Substitutions in an antibody Fv directed at Psychrobacillus rubrerythrin

The site on rubrerythrin from Psychrobacillus posed a problem of mixed chemistry. Its largely helical surface interleaved acidic and basic side chains with tyrosine rings, so a binder had to accommodate both kinds of charge beside nonpolar patches, while paying for the water it removed from polar groups. All structures and outcomes described here were computed, and none was measured.

Target sequence: MFNDQLRQAILNEYHDYHFYRSMYKLTDDPYWQGFIEHIYEDEKSHYEMFQQLYYMLTGTFVQNFPEPTLCTDMKECLKNAIRDELEAAELYKEMLLQIPIQQAYAPLFVAMHDETEHAIRLTTLLHLL

Starting Fv: VH: QVQLQESGPGLVKPSETLSLTCTVSGFSLSNYKLHWVRQAPGKGLEWLGVINQFLITYYNTPFTSRLTISVDTSKNQFSLKLSSVTAADTAVYYCAREERSGKIHWGQGTLVTVSS VL: EIVLTQSPDFQSVTPKEKVTITCRASQSEDDLVHWYQQKPDQSPKLLIKHDKTLLSGIPSRFSGSGSGTDFTLTINSLEAEDAATYYCQQNEFMSLTFGQGTKLEIK

Co-folded model of the target and the binder:
């Protein structure tokens, strides 16, 4: 249960890292670039933390990632991303309440808080369109 | 002001362990990814490995059996140990800090020569 | 693993001419590259971040672009001080990748 949710979180963080990097490439505005860069660097950090946690629990790393869906239309990307970030925050909260070891607390708390922050950043960008 | 300075012996004998230290100032080691990169004379830049803010290390594949990167936060230092060196390990060794943006702040580099 | 391949390896250039250096990533359509200048006996110096963002204090004759897996550094009017080796670099999670370098010399 927890390990399957963690595996899915790793797959999602991998996807989102590439997705937000592609969103970064759609704009030349430094303000937008700064916001989007912050998000994909957080996704990279979440991926790294979750892989280490997964290794601690299972003895292996998650492998074999699907091709990521890349952003091609900024407005649609922002709308979908806001929803997905809020859903990720809720998932990480549920996982945090069911951690099997204390070492899982900090990664999930950080990721949960970061996903909520990302929704705020993305909402700000959507407002500026 | 961010500064990184490599230090260590300039000459190491074959089969021994190359040991370098990077002393940093102007930032906290625990907040950044810290890299070692080297450059053999007349050659390009070769990434060796990294230690991140969670103390997780990742080494470039050719070096996984010989390389150790570690941090001493109390001294604001991080270190490289490369075992079983040969003449092919003769290079300028750089320590570097990766910014959140992925940009690299470089040290000045130190030449290490592997020779009998 | 991503490989960055630069072209050309070497170029001899007349002052005031336009110079173009290319970098190609082996995969990842969302890659962003940084461009570094390295003069003899010096550490690399960052010129351009994220394909095209020029760092403060870097002359405006330097510019960059990127599309998909193809990236370009341009020097629009070469100065004698621009003689150096140039590297593209990218990050993929925890790893770094450098291109093999392009050496520019002044005729």
């Amino acid at each position: 249960m927890f390990n399957d949710q963690l595996r899915q979180a790793i797959l999602n963080e991998y996807h989102d890292y590439h997705f937000y990097r592609s969103m970064y490439k759609l704009t030349d505005d430094p303000y937008w670039q700064g916001f989007i860069e912050h998000i994909y660097e957080d996704e990279k950090s979440h991926y790294e933390m979750f892989q280490q946690l997964y290794y601690m629990l299972t003895g292996t790393f998650v492998q074999n990632f699907p091709e990521p869906t890349l952003c091609t239309d900024m407005k649609e990307c922002l709308k979908n991303a806001i929803r997905d970030e809020l859903e990720a925050a809720e998932l990480y909260k549920e996982m945090l309440l069911q951690i099997p070891i204390q070492q899982a607390y900090a990664p999930l708390f950080v990721a949960m808080h970061d996903e909520t922050e990302h929704a705020i950043r993305l909402t700000t960008l959507l407002h500026l369109l | 002001q961010v500064q990184l300075q490599e230090s260590g012996p300039g000459l190491v004998k074959p089969s021994e362990t190359l040991s370098l230290t990077c002393t940093v100032s102007g930032f906290s080691l625990s907040n950044y990814k810290l890299h070692w990169v080297r450059q053999a004379p007349g050659k390009g830049l070769e990434w060796l490995g990294v230690i991140n803010q969670f103390l997780i290390t990742y080494y470039n594949t050719p070096f996984t059996s010989r390389l150790t990167i570690s941090v001493d936060t109390s001294k604001n230092q991080f270190s490289l140990k490369l075992s079983s060196v040969t003449a092919a390990d003769t290079a300028v060794y750089y320590c570097a800090r990766e910014e959140r943006s992925g940009k690299i702040h470089w040290g000045q580099g130190t030449l290490v020569t592997v020779s009998s | 693993e991503i490989v960055l391949t630069q072209s050309p390896d070497f170029q001899s250039v007349t002052p005031k001419e336009k110079v173009t250096i290319t970098c190609r990533a082996s995969q990842s359509e969302d890659d962003l590259v940084h461009w570094y200048q390295q003069k003899p006996d010096q550490s690399p110096k960052l010129l351009i971040k994220h394909d095209k963002t020029l760092l403060s204090g870097i002359p405006s004759r330097f510019s960059g672009s990127g599309s998909g897996t193809d990236f370009t550094l341009t020097i629009n009017s070469l100065e004698a001080e621009d003689a150096a080796t140039y590297y593209c670099q990218q990050n993929e999670f925890m790893s770094l990748t450098f291109g093999q370098g392009t050496k520019l010399e002044i005729k």

Residues were numbered sequentially along each chain, and those of the binder are marked VH or VL. Each variant was made from the baseline, the best design up to that point.

(1) VH R100K was combined with VL L32D. VH Arg100, in CDR-H3, had hydrogen-bonded to target His38 and formed a salt bridge with Asp42, while VL Leu32, in CDR-L1, had rested against target Tyr24, Lys25 and Tyr40. Judged against the starting design, the pair conferred diminished predicted binding and was dropped. No reliable pose emerged. A carboxylate may have been poorly suited to the space between the tyrosines, but neither substitution was tested alone.

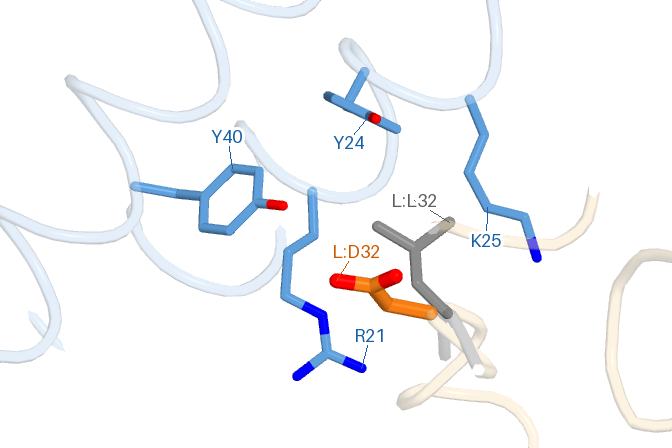
VL L32D is superposed on the baseline pose, with the old side chain in gray, the new one in orange, and target Arg21, Tyr24, Lys25 and Tyr40 in blue. Each close-up shows one of several predicted models, with close polar atoms joined by dashes; only those that persist from model to model count as bonds in the text.

(2) VL N91D altered a CDR-L3 asparagine that had only grazed target Tyr17, Arg21 and Lys44. The prediction was a large loss in affinity, and the baseline stood. The variant could not be placed with confidence. The sparse original contacts did not explain the loss, particularly as two basic neighbors might have been expected to welcome an acid. One possibility was that the carboxylate shed water without gaining a well-oriented partner.

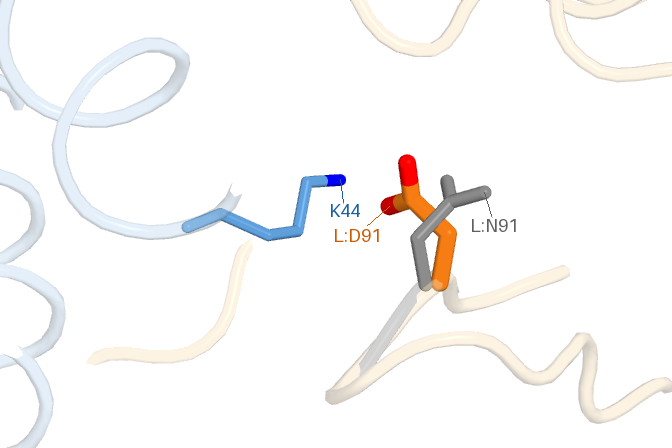
VL N91D is superposed on the baseline pose beside target Lys44.

(3) VL K52F was paired with VL N91D. VL Lys52, in CDR-L2, had formed a salt bridge with target Asp28, and VL Asn91 had made the light contacts described above. The computed outcome was a strongly destabilized complex, and neither substitution was kept. No dependable pose was obtained. Because VL N91D had been very damaging alone, the cost of removing the lysine could not be judged.

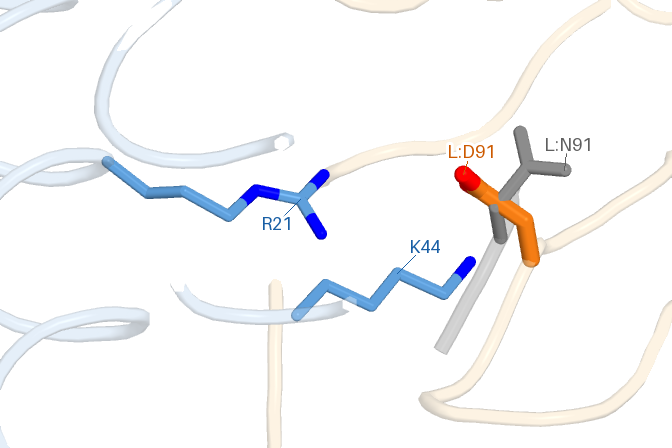
VL N91D is shown with target Arg21 and Lys44.

(4) VL D30S replaced a CDR-L1 aspartate that had hydrogen-bonded to target His18, lain against Ser22, and held Arg21 through a salt bridge and a backbone hydrogen bond. When this substitution was modeled, the complex was greatly destabilized, so the aspartate stayed. The new geometry was uncertain, but a shorter, neutral serine presumably could not engage the histidine and arginine as the carboxylate had.

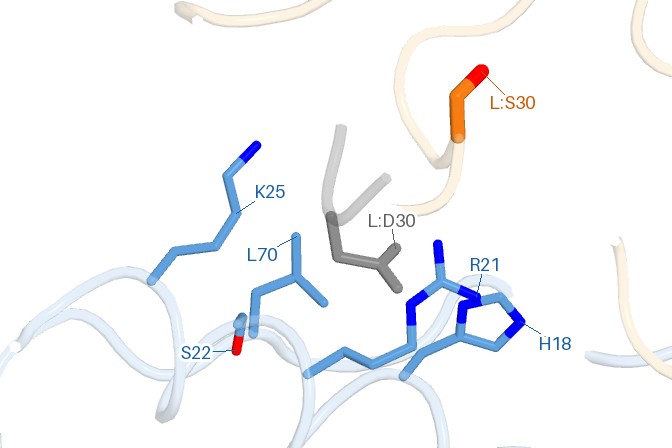
VL D30S is superposed on the baseline pose near target His18, Arg21 and Ser22.

(5) VH F54Y was introduced with VL N91D. VH Phe54, in CDR-H2, had leaned on target Met49, while VL Asn91 had skirted target Tyr17, Arg21 and Lys44. Relative to the baseline, the variant had greatly diminished predicted binding and was discarded. It gave no trustworthy pose. The recurring VL aspartate was the likely cause, which left the effect of the added tyrosine hydroxyl unknown.

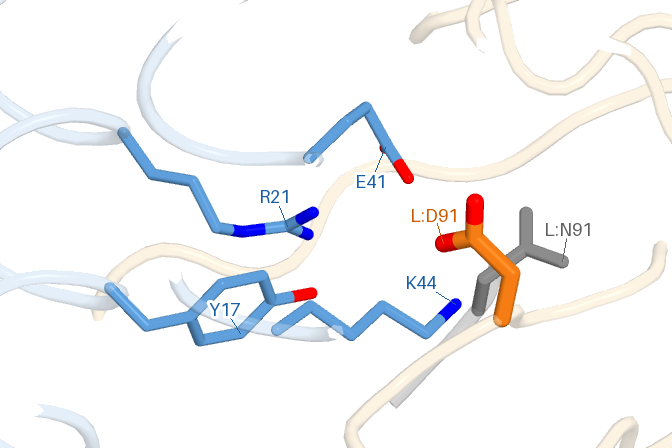
VL N91D is shown among target Tyr17, Arg21, Glu41 and Lys44.

(6) VH S101T added a methyl group to a CDR-H3 serine in marginal contact with target Glu37 and Glu41. The calculation pointed to a large loss in affinity, and serine was retained. No clear binding geometry was found, and the serine's contacts offered no explanation. A β-branched residue may have disturbed the conformation of the loop.

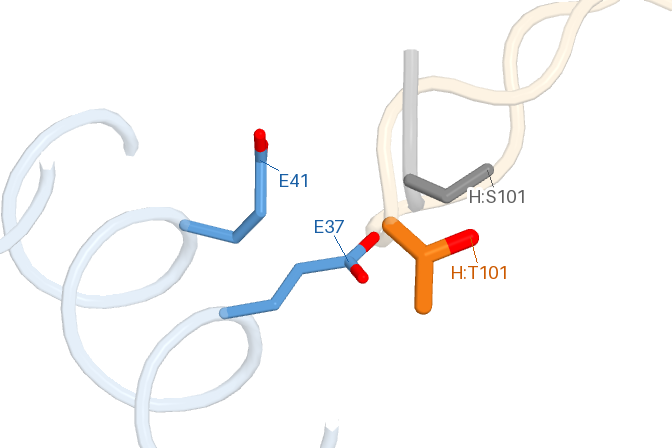
VH S101T is superposed on the baseline pose next to target Glu37 and Glu41.

(7) VL F93I changed a CDR-L3 phenylalanine nestled among target Tyr14, Tyr17, Lys44 and Tyr47. The predicted outcome was a more stable complex, and the variant became the baseline. Isoleucine kept contact with the tyrosines. Elsewhere, VL Asn91 gained a backbone hydrogen bond to target Arg21, VH Phe54 reached target Glu48, and VL Met94 shifted from target Glu48 to Tyr47. The smaller hydrophobic side chain probably let neighboring residues settle more favorably.

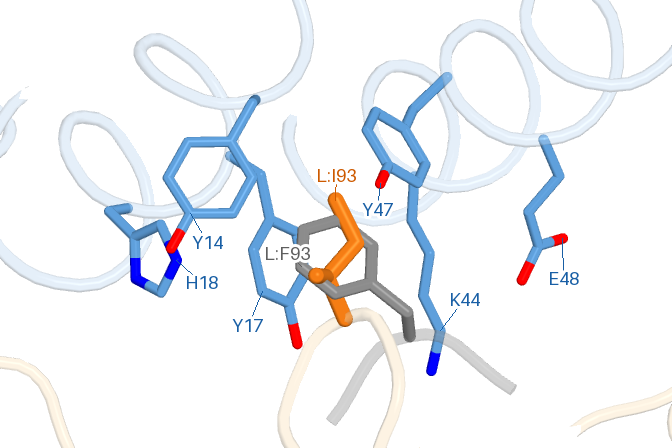
VL F93I is shown among target Tyr14, Tyr17, Lys44 and Tyr47.

(8) VH R100H was combined with VL M94I. In the new baseline, VH Arg100 lay against target Glu41 and paired with Asp42, and VL Met94 touched target Tyr47. When the pair was modeled, the stability of the complex was essentially unaffected, and the baseline was kept. VL Ile94 preserved the tyrosine contact, whereas VH His100 merely brushed target Glu37 and Glu41. The arginine's salt bridge thus appeared dispensable, unless the two substitutions had offset each other.

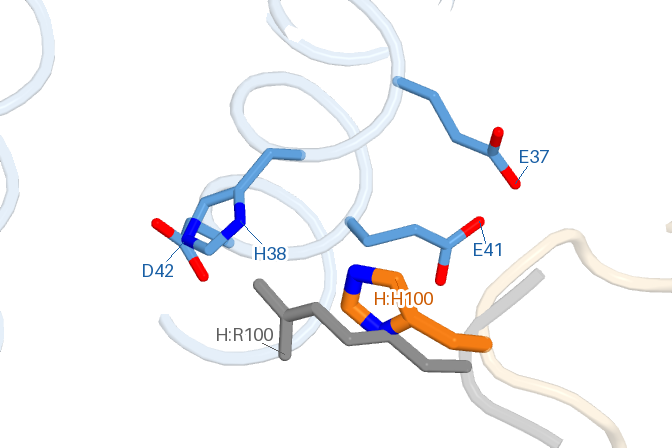
VH R100H is shown with target Glu37, His38, Glu41 and Asp42.

(9) VL M94E put an acid in place of the CDR-L3 methionine resting on target Tyr47. Judged against the baseline, it conferred improved predicted binding and was carried forward. Glutamate still lay against the tyrosine and also hydrogen-bonded to it. Its methylene groups probably preserved the packing while its carboxylate supplied a polar interaction that neither methionine nor isoleucine had made.

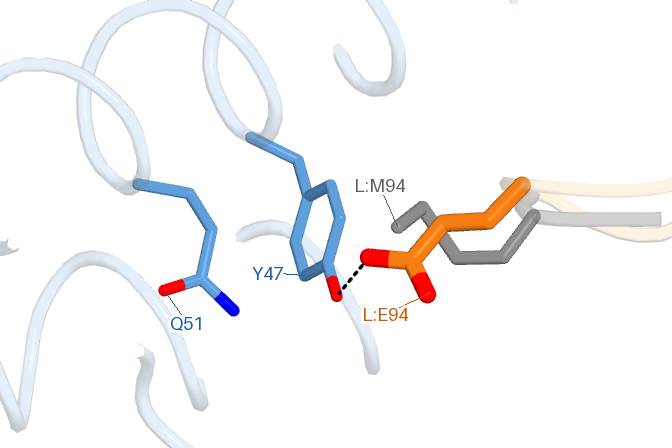
VL M94E is shown beside target Tyr47 and Gln51.

(10) VH K33R was made together with VL D31L. VH Lys33, in CDR-H1, had formed a salt bridge with target Glu48, close to the like charge of Lys44. VL Asp31 had a salt bridge to target Arg21 and a backbone hydrogen bond to Lys25. The prediction was a gain in affinity, and both substitutions entered the baseline. VH Arg33 kept the salt bridge and added packing against target Lys44 and Glu48, while VL Leu31 retained only the backbone bond. The broader guanidinium group may have helped, although the contributions were not separated.

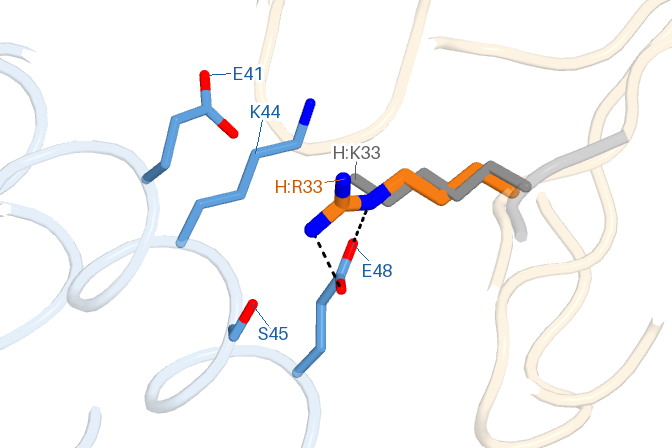
VH K33R is shown with target Glu41, Lys44, Ser45 and Glu48.

(11) VH R33K restored the lysine where arginine had contacted target Lys44 and Glu48, and VL L31W enlarged the residue with the backbone bond to target Lys25. The computed outcome was a less stable complex, and the baseline was unchanged. Lysine kept the salt bridge but lost the packing, and tryptophan added nothing to the backbone bond. This was consistent with a benefit from arginine, though a penalty for the bulky indole could not be excluded.

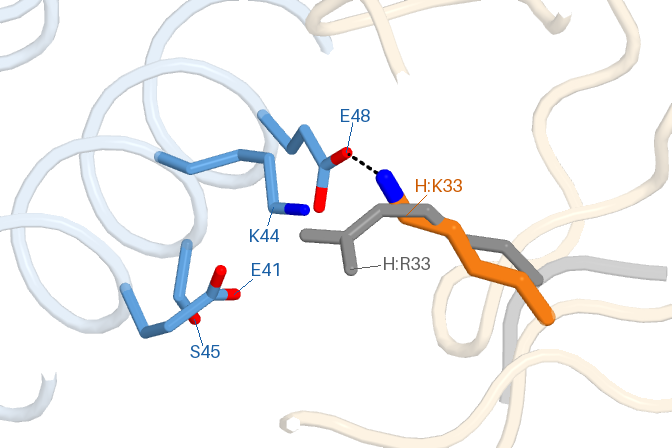
VH R33K is shown with target Glu41, Lys44, Ser45 and Glu48.

(12) VL I93T replaced the isoleucine that, in this baseline, sat against target Tyr14, Tyr17, Lys44 and Tyr47. On modeling, the complex was severely destabilized, and isoleucine was retained. No pose could be assigned reliably. Threonine shares isoleucine's branching but is smaller and polar, so the tyrosine cluster probably required the nonpolar surface that both isoleucine and phenylalanine had offered.

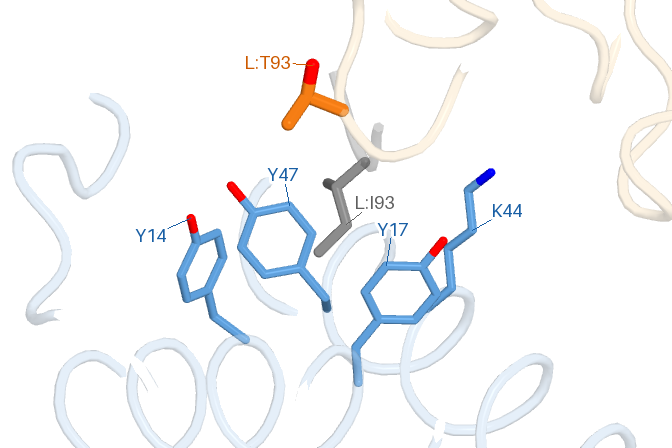
VL I93T is shown among target Tyr14, Tyr17, Lys44 and Tyr47.

(13) VH R33Y and VL D30Y exchanged two charged residues for tyrosines. VH Arg33 had paired with target Glu48, and VL Asp30 had bonded to target His18 and Arg21. Compared with the baseline, the variant showed diminished predicted binding and was set aside. VH Tyr33 kept the packing and hydrogen-bonded to target Glu48, while VL Tyr30 lay against target His18, Pro68 and Leu70. Both original salt bridges disappeared, as did the hydrogen bond from VL His50 to target Tyr24. These losses apparently outweighed gains that included a salt bridge from VL Lys49 to target Glu37.

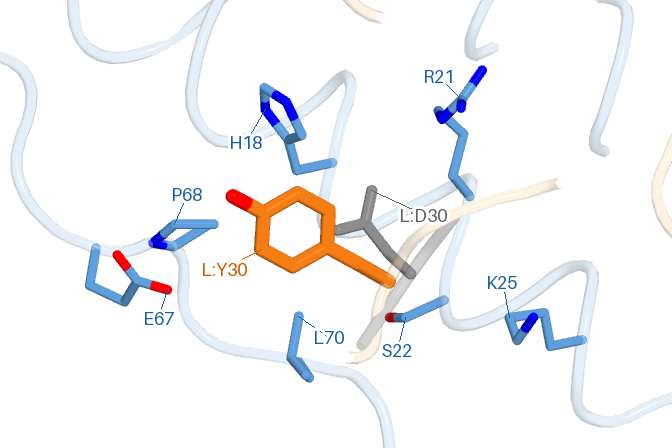
VL D30Y is shown near target His18, Arg21, Pro68 and Leu70.

(14) VH E98Y was paired with VL L32Q. VH Glu98, in CDR-H3, had formed a salt bridge with target Lys44, and VL Leu32 had covered target Tyr24 and Lys25. The calculation indicated a loss in affinity, and neither substitution was adopted. VH Tyr98 found no persistent partner, while VL Gln32 lay against target Arg21 and hydrogen-bonded to Tyr40. The missing salt bridge, the lost leucine packing or both could have been responsible.

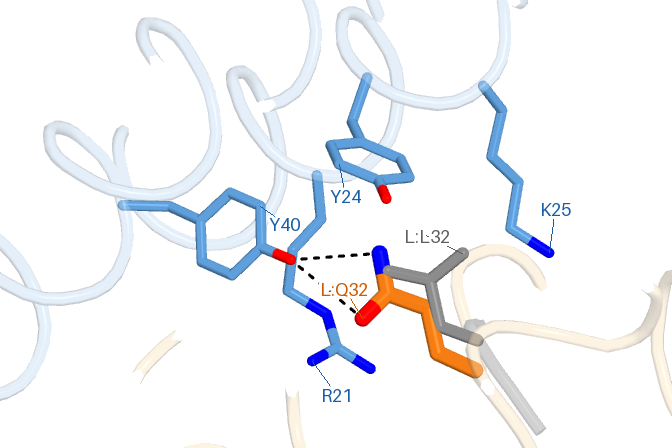
VL L32Q is shown with target Arg21, Tyr24, Lys25 and Tyr40.

(15) VL E29G and VL E92G removed two acidic side chains. VL Glu29, in CDR-L1, had scarcely reached target Lys25 and Leu70, whereas VL Glu92, in CDR-L3, had formed a salt bridge with target Arg21. The predicted outcome was a stabilized complex, and both were kept. VL Gly29 remained peripheral, and VL Gly92 only skimmed target Tyr17 and Lys44, so the contacts did not account for the gain. Less crowding of negative charge or greater backbone freedom may have contributed.

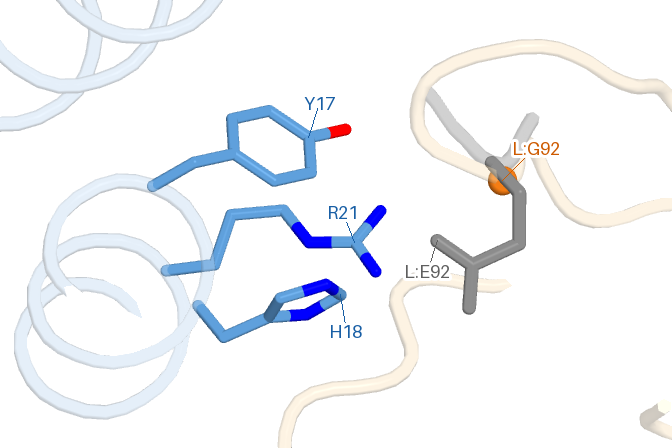
VL E92G is shown near target Tyr17, His18 and Arg21.

Variant 15 was the best design overall, with a confidently modeled interface and far better predicted binding than the starting Fv. It carried VH K33R and VL E29G, D31L, E92G, F93I and M94E.

Final Fv: VH: QVQLQESGPGLVKPSETLSLTCTVSGFSLSNYRLHWVRQAPGKGLEWLGVINQFLITYYNTPFTSRLTISVDTSKNQFSLKLSSVTAADTAVYYCAREERSGKIHWGQGTLVTVSS VL: EIVLTQSPDFQSVTPKEKVTITCRASQSGDLLVHWYQQKPDQSPKLLIKHDKTLLSGIPSRFSGSGSGTDFTLTINSLEAEDAATYYCQQNGIESLTFGQGTKLEIK

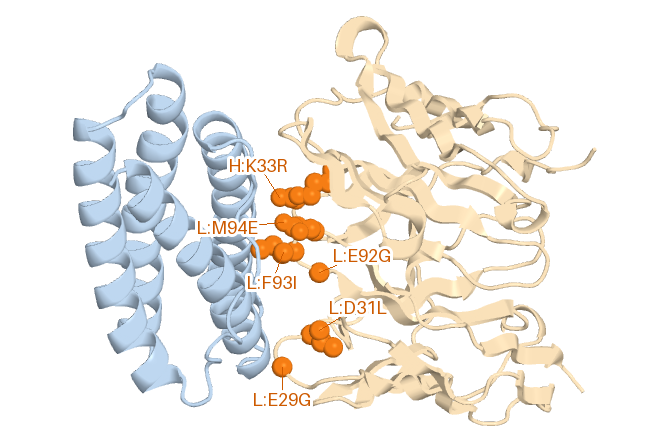
The final complex is shown with the target in pale blue, the binder in pale orange, and the side chains that differ from the start as orange spheres.

Taken together, the predictions favored a compact hydrophobic residue at VL 93 against target Tyr14, Tyr17 and Tyr47, a glutamate at VL 94 to hydrogen-bond with target Tyr47, and an aspartate at VL 30 for target His18 and Arg21. Paired substitutions gave weaker support to VH Arg33 and VH Glu98, opposite target Glu48 and Lys44 respectively, and to VL Leu32 against target Tyr24. The final model also retained nonpolar packing by VH Phe54 and Ile56, and salt bridges from VL Asp51 and Lys52 to target Lys25 and Asp28, none of which was tested in isolation.

The predictions disfavored serine at VL 30, aspartate at VL 91, and threonine at VL 93 or VH 101, so even lightly contacting positions could be sensitive. They did not reward simply accumulating acids around target Arg21, since the salt bridges from VL 31 and VL 92 were both given up in improved variants. The favored binder combined a few well-placed charges with close nonpolar packing against the target's tyrosines.